# Fitting a nanobody to a DUF951 protein

A proline, set in a loop between a histidine and a cysteine, marks this site on a DUF951 domain-containing protein from Bacillota. The binder is a 119-residue nanobody. Every structure and outcome here is a computed prediction, and none comes from an experiment.

Target sequence: MLLKRKKNKSGGENSMADFIRYHTGDTVQLKKAHPCGSDEWEVMRTGVDFIIICKGCGHRVMVPRPKFEKSVKKILQRAEKES

Starting nanobody: QVQLQESGGGLVQAGGSLRLSCAASGITFSGNLLAWYRQTPGKQRERIAIISDYGNTKYVDSVKGRFTISRDDAKNTMYLQMNSLIPEDTAVYYCNLAYFSGLDYEDFWGRGTQVTVSS

Structure prediction before any mutation:
Amino acid sequence: MLLKRKKNKSGGENSMADFIRYHTGDTVQLKKAHPCGSDEWEVMRTGVDFIIICKGCGHRVMVPRPKFEKSVKKILQRAEKES
Amino acid sequence: QVQLQESGGGLVQAGGSLRLSCAASGITFSGNLLAWYRQTPGKQRERIAIISDYGNTKYVDSVKGRFTISRDDAKNTMYLQMNSLIPEDTAVYYCNLAYFSGLDYEDFWGRGTQVTVSS
């Protein structure tokens, strides 16, 4: 399927229920804090299942894409080399 | 029926060592986050050490360098090696398991074991 190639439309993607693409190296904030107290996670693998790592303690989780996407509060930092 | 059982607590002189163990039944440690907490009367329970399912560890400053958390998932057991004990380490020590189902988790707690460090 073709992906949008344009630079993020400024502000638009942050406020909409549009499709969001995640990349390896992205840092996301989840809606619930991890037991270690951190809510910041790094995306290690994308696809039908995501692998994410808690930045607070290094706990690694494999999560189905729909569950991951539902759990994200916002993207804190994009992986620079994929942009 | 999930049970976490701490052992290895007791009375020890300052400068001494103890090794705490926590064994689980009815639930697996493998793939999940483990921690040791401690509590003194009148204070909130404090997490002092945490170990991820990949072996990454974190400690509060007051125990760093003296305490070592470890896990043996094949035995479904977690350990806390406590060295260079001081009277301020006197507390009830609790085993904690954060059991994950994806991103959701449930806390399980042991009943606690008393550690008393005499001067």
């Amino acid at each position: 399927m073709l992906l949008k190639r344009k630079k993020n439309k400024s502000g638009g993607e942050n406020s909409m229920a549009d499709f969001i693409r995640y990349h390896t190296g992205d840092t996301v904030q989840l809606k619930k804090a991890h037991p270690c107290g951190s809510d910041e996670w790094e995306v290690m693998r994308t696809g039908v299942d995501f692998i994410i790592i808690c930045k607070g303690c290094g706990h690694r989780v494999m999560v189905p894409r729909p569950k991951f996407e539902k759990s994200v509060k916002k993207i804190l930092q994009r992986a620079e080399k994929e942009s | 029926q999930v049970q976490l059982q701490e052992s290895g607590g007791g009375l020890v002189q300052a400068g001494g060592s103890l090794r705490l163990s926590c064994a689980a039944s009815g639930i697996t440690f493998s793939g999940n986050l483990l921690a040791w907490y401690r509590q003194t009367p009148g204070k909130q329970r404090e997490r002092i050490a945490i170990i991820s399912d990949y072996g990454n560890t974190k400690y509060v400053d007051s125990v760093k360098g003296r305490f070592t958390i470890s896990r043996d998932d094949a035995k479904n057991t977690m350990y806390l090696q406590m060295n260079s004990l001081i009277p301020e380490d006197t507390a009830v020590y609790y085993c904690n398991l954060a059991y994950f189902s994806g991103l959701d988790y449930e806390d399980f707690w042991g009943r606690g074991t008393q550690v008393t460090v005499s001067s």

Residues are numbered sequentially along each chain, without an antibody scheme, which makes the target's proline P35. Each trial makes a substitution in the current lead, the best design so far, and is compared with it.

## The proline loop and its surroundings

Q: Assume L33N is introduced into the starting design. Is binding predicted to drop?

A: Yes, it is predicted to drop. The binder's L33, in CDR1, rests against target H34 and P35, whereas the asparagine variant cannot be placed reliably on the target. An amide may be too polar for a spot against these rings. Leucine stays.

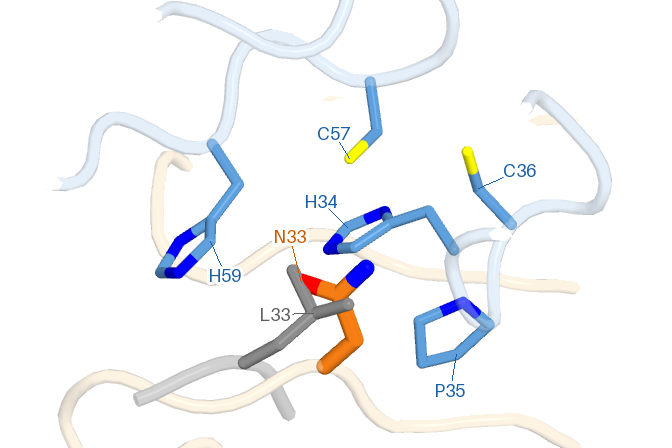
L33N beside target H34, P35 and H59, with the old side chain in gray, the new one in orange and target residues in blue. The close-ups each come from a single predicted structure, whose polar contacts are dashed; only those that persist from model to model count as bonds in the text.

Q: Does D104G affect how the nanobody binds?

A: It doesn't appear to, as predicted binding is about the same. In CDR3, D104 forms salt bridges with target K32 and K67. Glycine makes no lasting contact, and binder K58 also slips off target C57. Salt bridges exposed to water often contribute little, which may apply here. The current lead is unchanged.

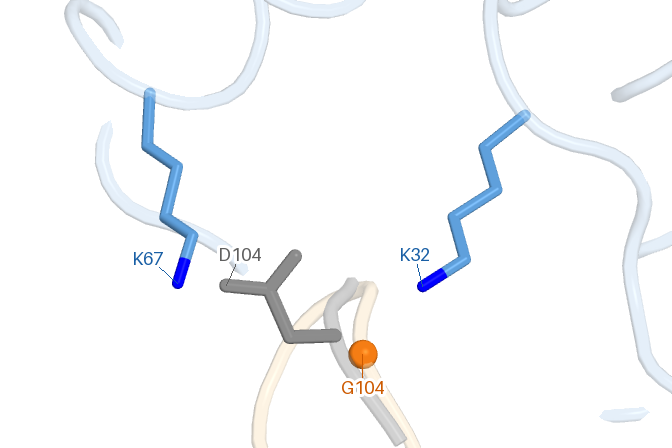
D104G with target K32 and K67.

Q: With Y105L, is binding tightened or loosened?

A: Loosened, according to the prediction. Y105 in CDR3 lies against target P35, and with leucine no dependable binding arrangement emerges. Aromatic rings pair well with proline rings, so the flat face is probably what leucine lacks. Tyrosine stays.

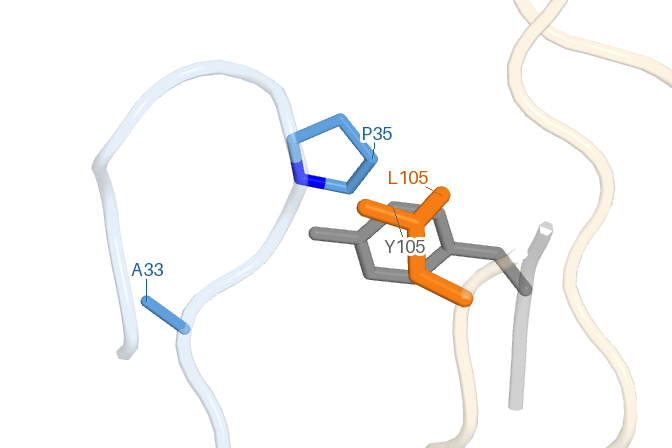
Y105L laid onto the earlier design's pose, with target A33 and P35.

Q: Does F100K reduce how well the binder holds on?

A: Yes, the predicted hold is reduced. F100 in CDR3 nestles against target H34, P35 and H59, while the lysine variant's placement is uncertain. A flexible, charged chain seems a poor replacement for a ring among other rings, and it is not kept.

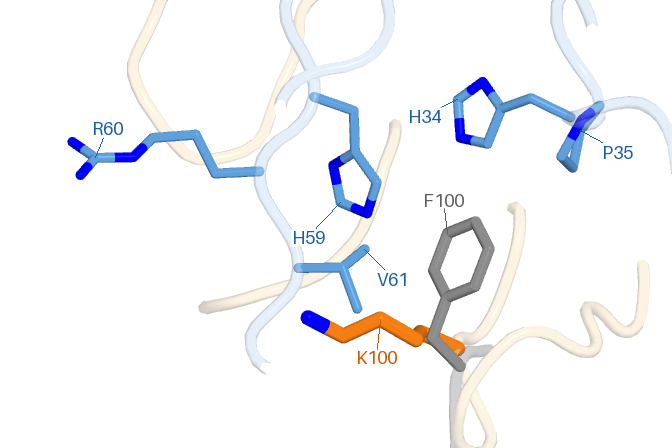
F100K with target H34, P35, H59, R60 and V61.

Q: Briefly: S52Y and binding?

A: It is predicted to impair it. The small S52 of CDR2 sits against target H59, and with tyrosine the complex has no clear arrangement. Crowding is a plausible cause. Serine stays.

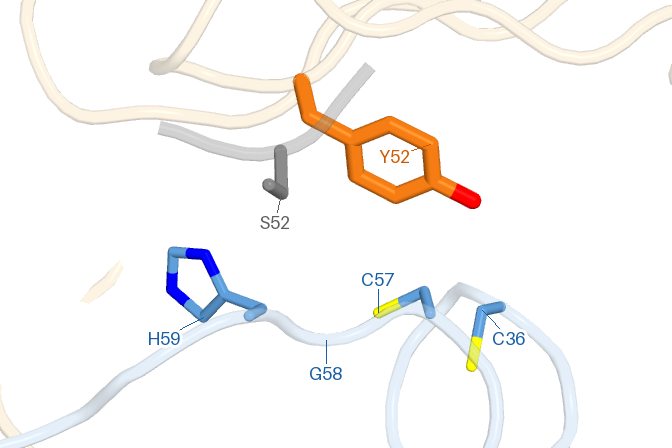
S52Y with target C36, C57, G58 and H59.

Q: Is S52D favourable or unfavourable for binding?

A: Unfavourable, as computed. Serine's contact with target H59 again gives way to an uncertain complex. Aspartate is much smaller than tyrosine, so the position may tolerate neither bulk nor a partly buried charge. Serine stays again.

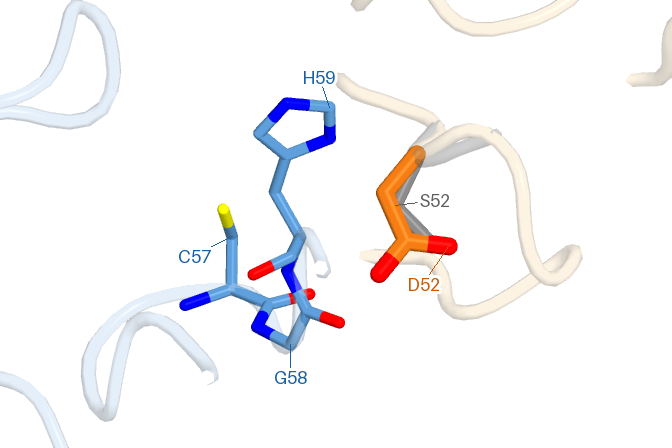
S52D laid onto the earlier design's pose, with target C57, G58 and H59.

Q: Assume L33T is introduced. Is binding predicted to drop?

A: No, it is predicted to stay about level. Threonine only grazes target H34 and H59, where leucine leans on H34 and P35. Leucine's close fit thus seems dispensable, suggesting that asparagine's difficulty lies in its polarity or shape. The current lead keeps leucine.

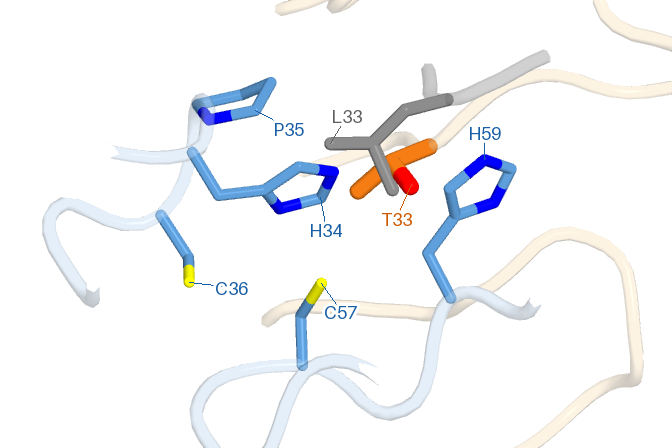
L33T with target H34, P35 and H59.

## Around the target's H59 strand and the edges of the site

Q: Does Y54V affect how the nanobody binds?

A: It seems to: predicted binding improves greatly. Y54 in CDR2 lies against target R60, whereas valine settles on target G58. Binder S52 now meets target C57 and hydrogen-bonds to its backbone, and binder D53 presses against target H59, although binder K58 loses touch with C57.

A glycine leaves the target's backbone exposed, and a compact valine may let the whole of CDR2 fit against it more closely. The Y54V design becomes the current lead.

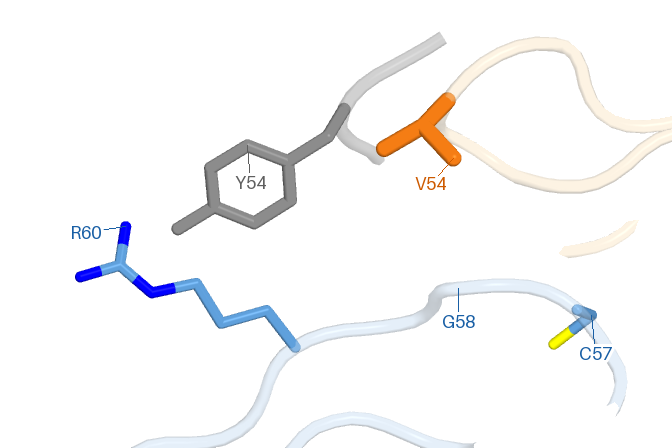
Y54V with target C57, G58 and R60.

Q: With E106R, is binding tightened or loosened?

A: Seemingly neither, in the prediction. Neither glutamate nor arginine at this CDR3 position keeps in contact with the target, which probably explains why reversing the charge matters so little. The substitution is not carried forward.

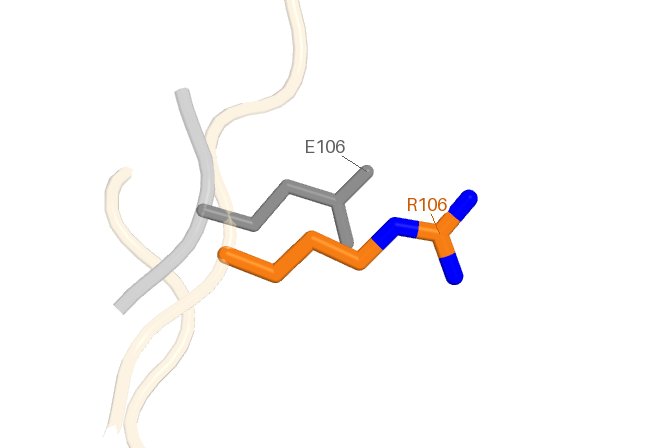
E106R, with no target residue close enough to be drawn.

Q: Does G31M reduce how well the binder holds on?

A: No, the predicted hold becomes firmer. G31 in CDR1 only brushes target H59, while M31 hydrogen-bonds to it through the binder's backbone. Meanwhile binder D53 gives up its hydrogen bond to H59, and binder A98 eases away from target P35.

Since the new bond comes from the backbone, methionine may help by restricting a loop that glycine leaves flexible. The current lead is now G31M/Y54V.

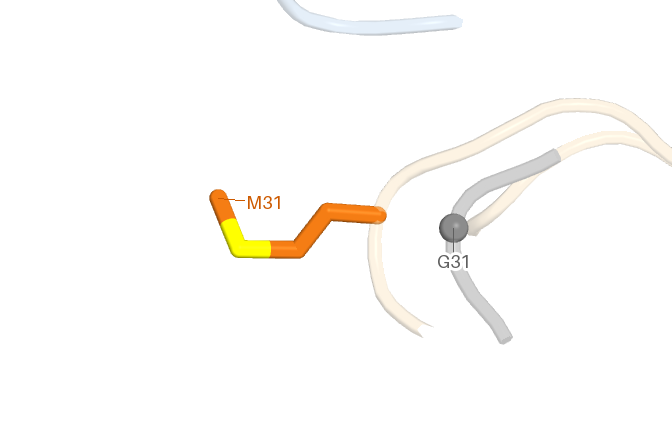
G31M, with no target residue close enough to be drawn.

## CDR3 and CDR2 along the target's loop and strand

Q: Briefly: F100G and binding?

A: It is expected to impair it. Glycine keeps none of phenylalanine's contacts with target H34, P35 and H59, and binder M31 loses its bond to H59. Binder L33, D53 and A98 gain contacts with target C36, H59 and P35 respectively, but these apparently cannot make up for the ring. As with F100K, phenylalanine stays.

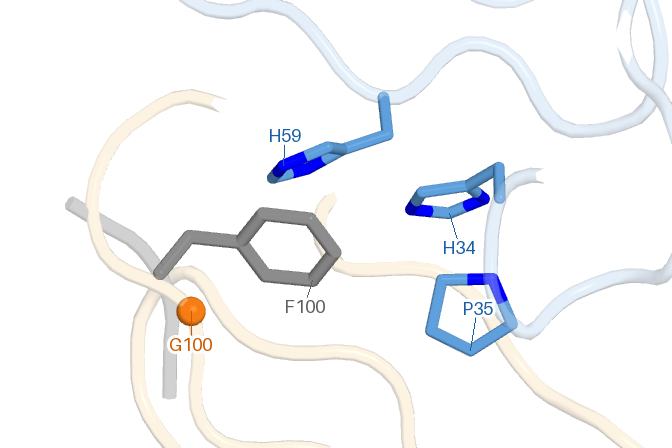
F100G with target H34, P35 and H59.

Q: Is D53L favourable or unfavourable for binding?

A: Strongly unfavourable, as modelled. Leucine touches target H59 just as this CDR2 aspartate does, but binder N56 loses its contact with target C57, including a hydrogen bond to that residue's backbone. Aspartate may support the loop's shape, or its charge may suit nearby target R60. It stays.

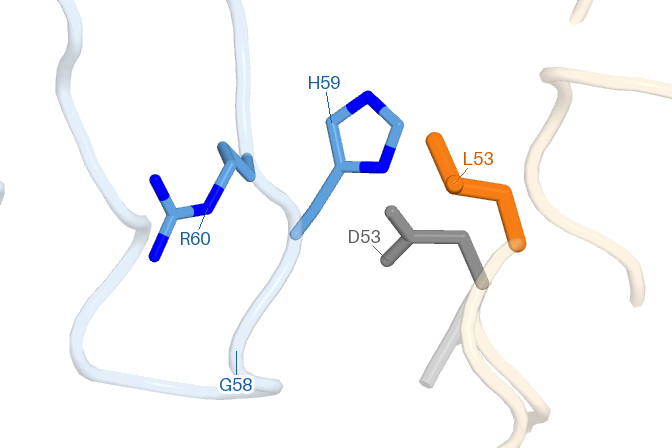
D53L with target G58, H59 and R60.

Q: Assume D53S is introduced. Is binding predicted to drop?

A: Yes, it is predicted to drop sharply. Aspartate rests against target H59, but the serine variant finds no trustworthy placement, so its contacts cannot be read. Being small and polar appears insufficient here, and the current lead stands.

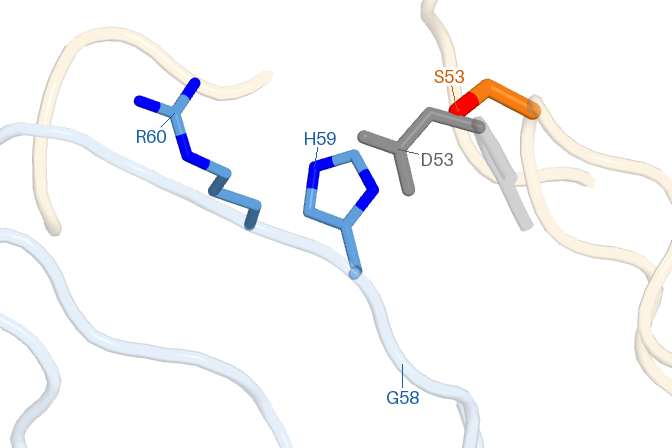
D53S with target G58, H59 and R60.

Q: Does Y105V affect how the nanobody binds?

A: It seems to: predicted binding weakens greatly. Valine still reaches target P35, and binder F100 gains a contact with target V61, but binder L103 parts from target W41. Together with Y105L, this suggests that an aliphatic side chain cannot replace the ring, which may both cover the proline and position CDR3. Tyrosine stays.

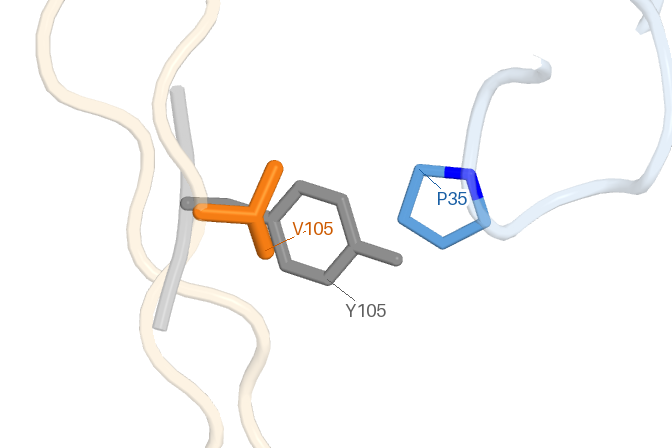
Y105V with target P35.

Q: With G102V, is binding tightened or loosened?

A: Greatly loosened, by the look of the prediction. G102 in CDR3 skims target V61 and M62, while valine presses against target V63 and K67. Binder D53 regains its bond to target H59, and binder A98 its contact with target P35. However, binder M31, L33 and L103 lose their respective links to target H59, H34 and W41.

The added side chain may push the loop out of position, so that a local gain costs contacts across the site. Glycine stays.

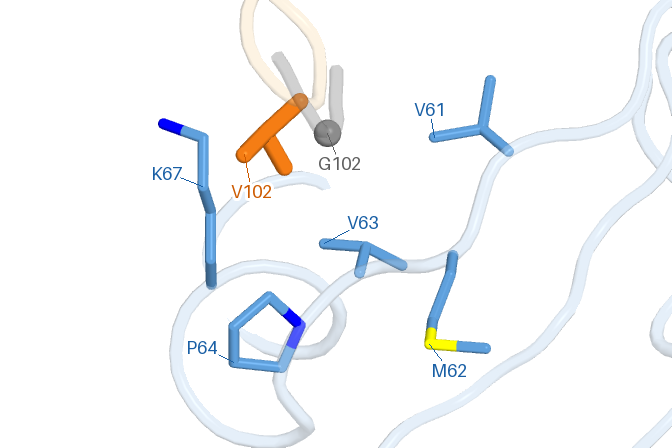
G102V with target V61, M62, V63 and K67.

Q: Does A98K reduce how well the binder holds on?

A: No, the hold is predicted to become firmer. In the current lead, A98 of CDR3 scarcely reaches target P35. Lysine lies against it, although binder I50 loses contact with target C36. The gain plausibly comes from lysine's long hydrocarbon stem, since no salt bridge to the target appears. A98K joins the current lead.

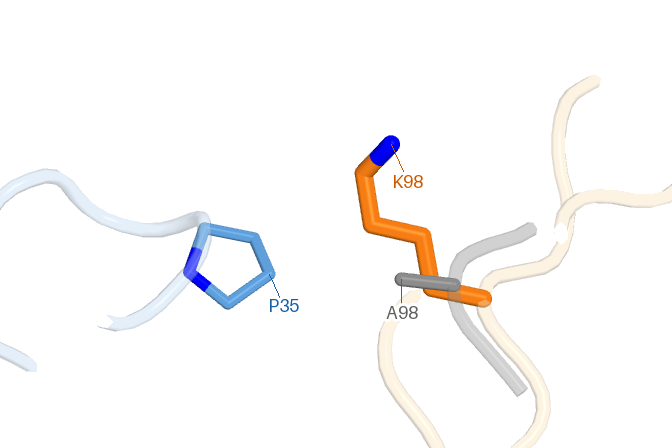
A98K with target P35.

Q: Briefly: D53N and binding?

A: It is predicted to impair it severely. Asparagine still touches target H59, and binder R47 and S52 gain contacts with target C36 and H59 respectively. Yet binder M31 loses its bond to H59, binder S52 its close fit against target C57, and binder V54 its contact with target G58.

Asparagine has nearly the shape of aspartate without the charge. With leucine and serine also faring badly, the carboxylate is the likely requirement, and aspartate stays.

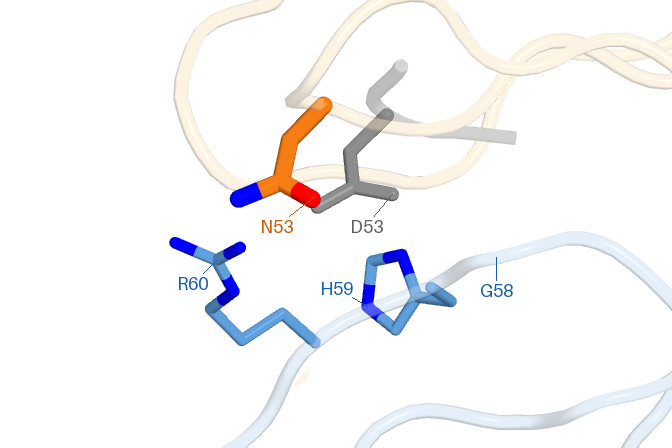
D53N with target G58, H59 and R60.

## The whole interface

The best design overall is G31M/Y54V/A98K. It is predicted to bind far better than the starting nanobody, and its interface is modelled with confidence.

Final sequence: QVQLQESGGGLVQAGGSLRLSCAASGITFSMNLLAWYRQTPGKQRERIAIISDVGNTKYVDSVKGRFTISRDDAKNTMYLQMNSLIPEDTAVYYCNLKYFSGLDYEDFWGRGTQVTVSS

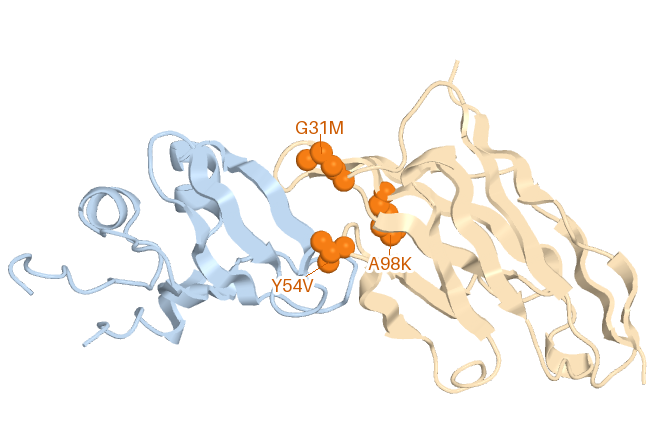
The final complex, with the target in pale blue, the binder in pale orange and the side chains that differ from the start as orange spheres.

The predictions favour a binder that surrounds target H34, P35 and H59 with rings and hydrocarbon. That means aromatic side chains at binder positions 100 and 105, and the reach of lysine at 98. Binder position 33 accepts leucine or threonine, while asparagine is disfavoured.

Along target C57, G58 and H59, they favour a compact CDR2, with serine at 52, negatively charged aspartate at 53 and valine at 54. Backbone hydrogen bonds recur: binder S52 and N56 bond to the main chain of target C57, and the main chain of binder M31 bonds to target H59. The charges at binder positions 104 and 106 appear to matter little.

The changes to avoid in the binder, on these predictions, are removing either aromatic ring, adding bulk or negative charge at 52, neutralising 53, and replacing the glycine at 102 with a branched side chain such as valine, even though it makes new contacts of its own.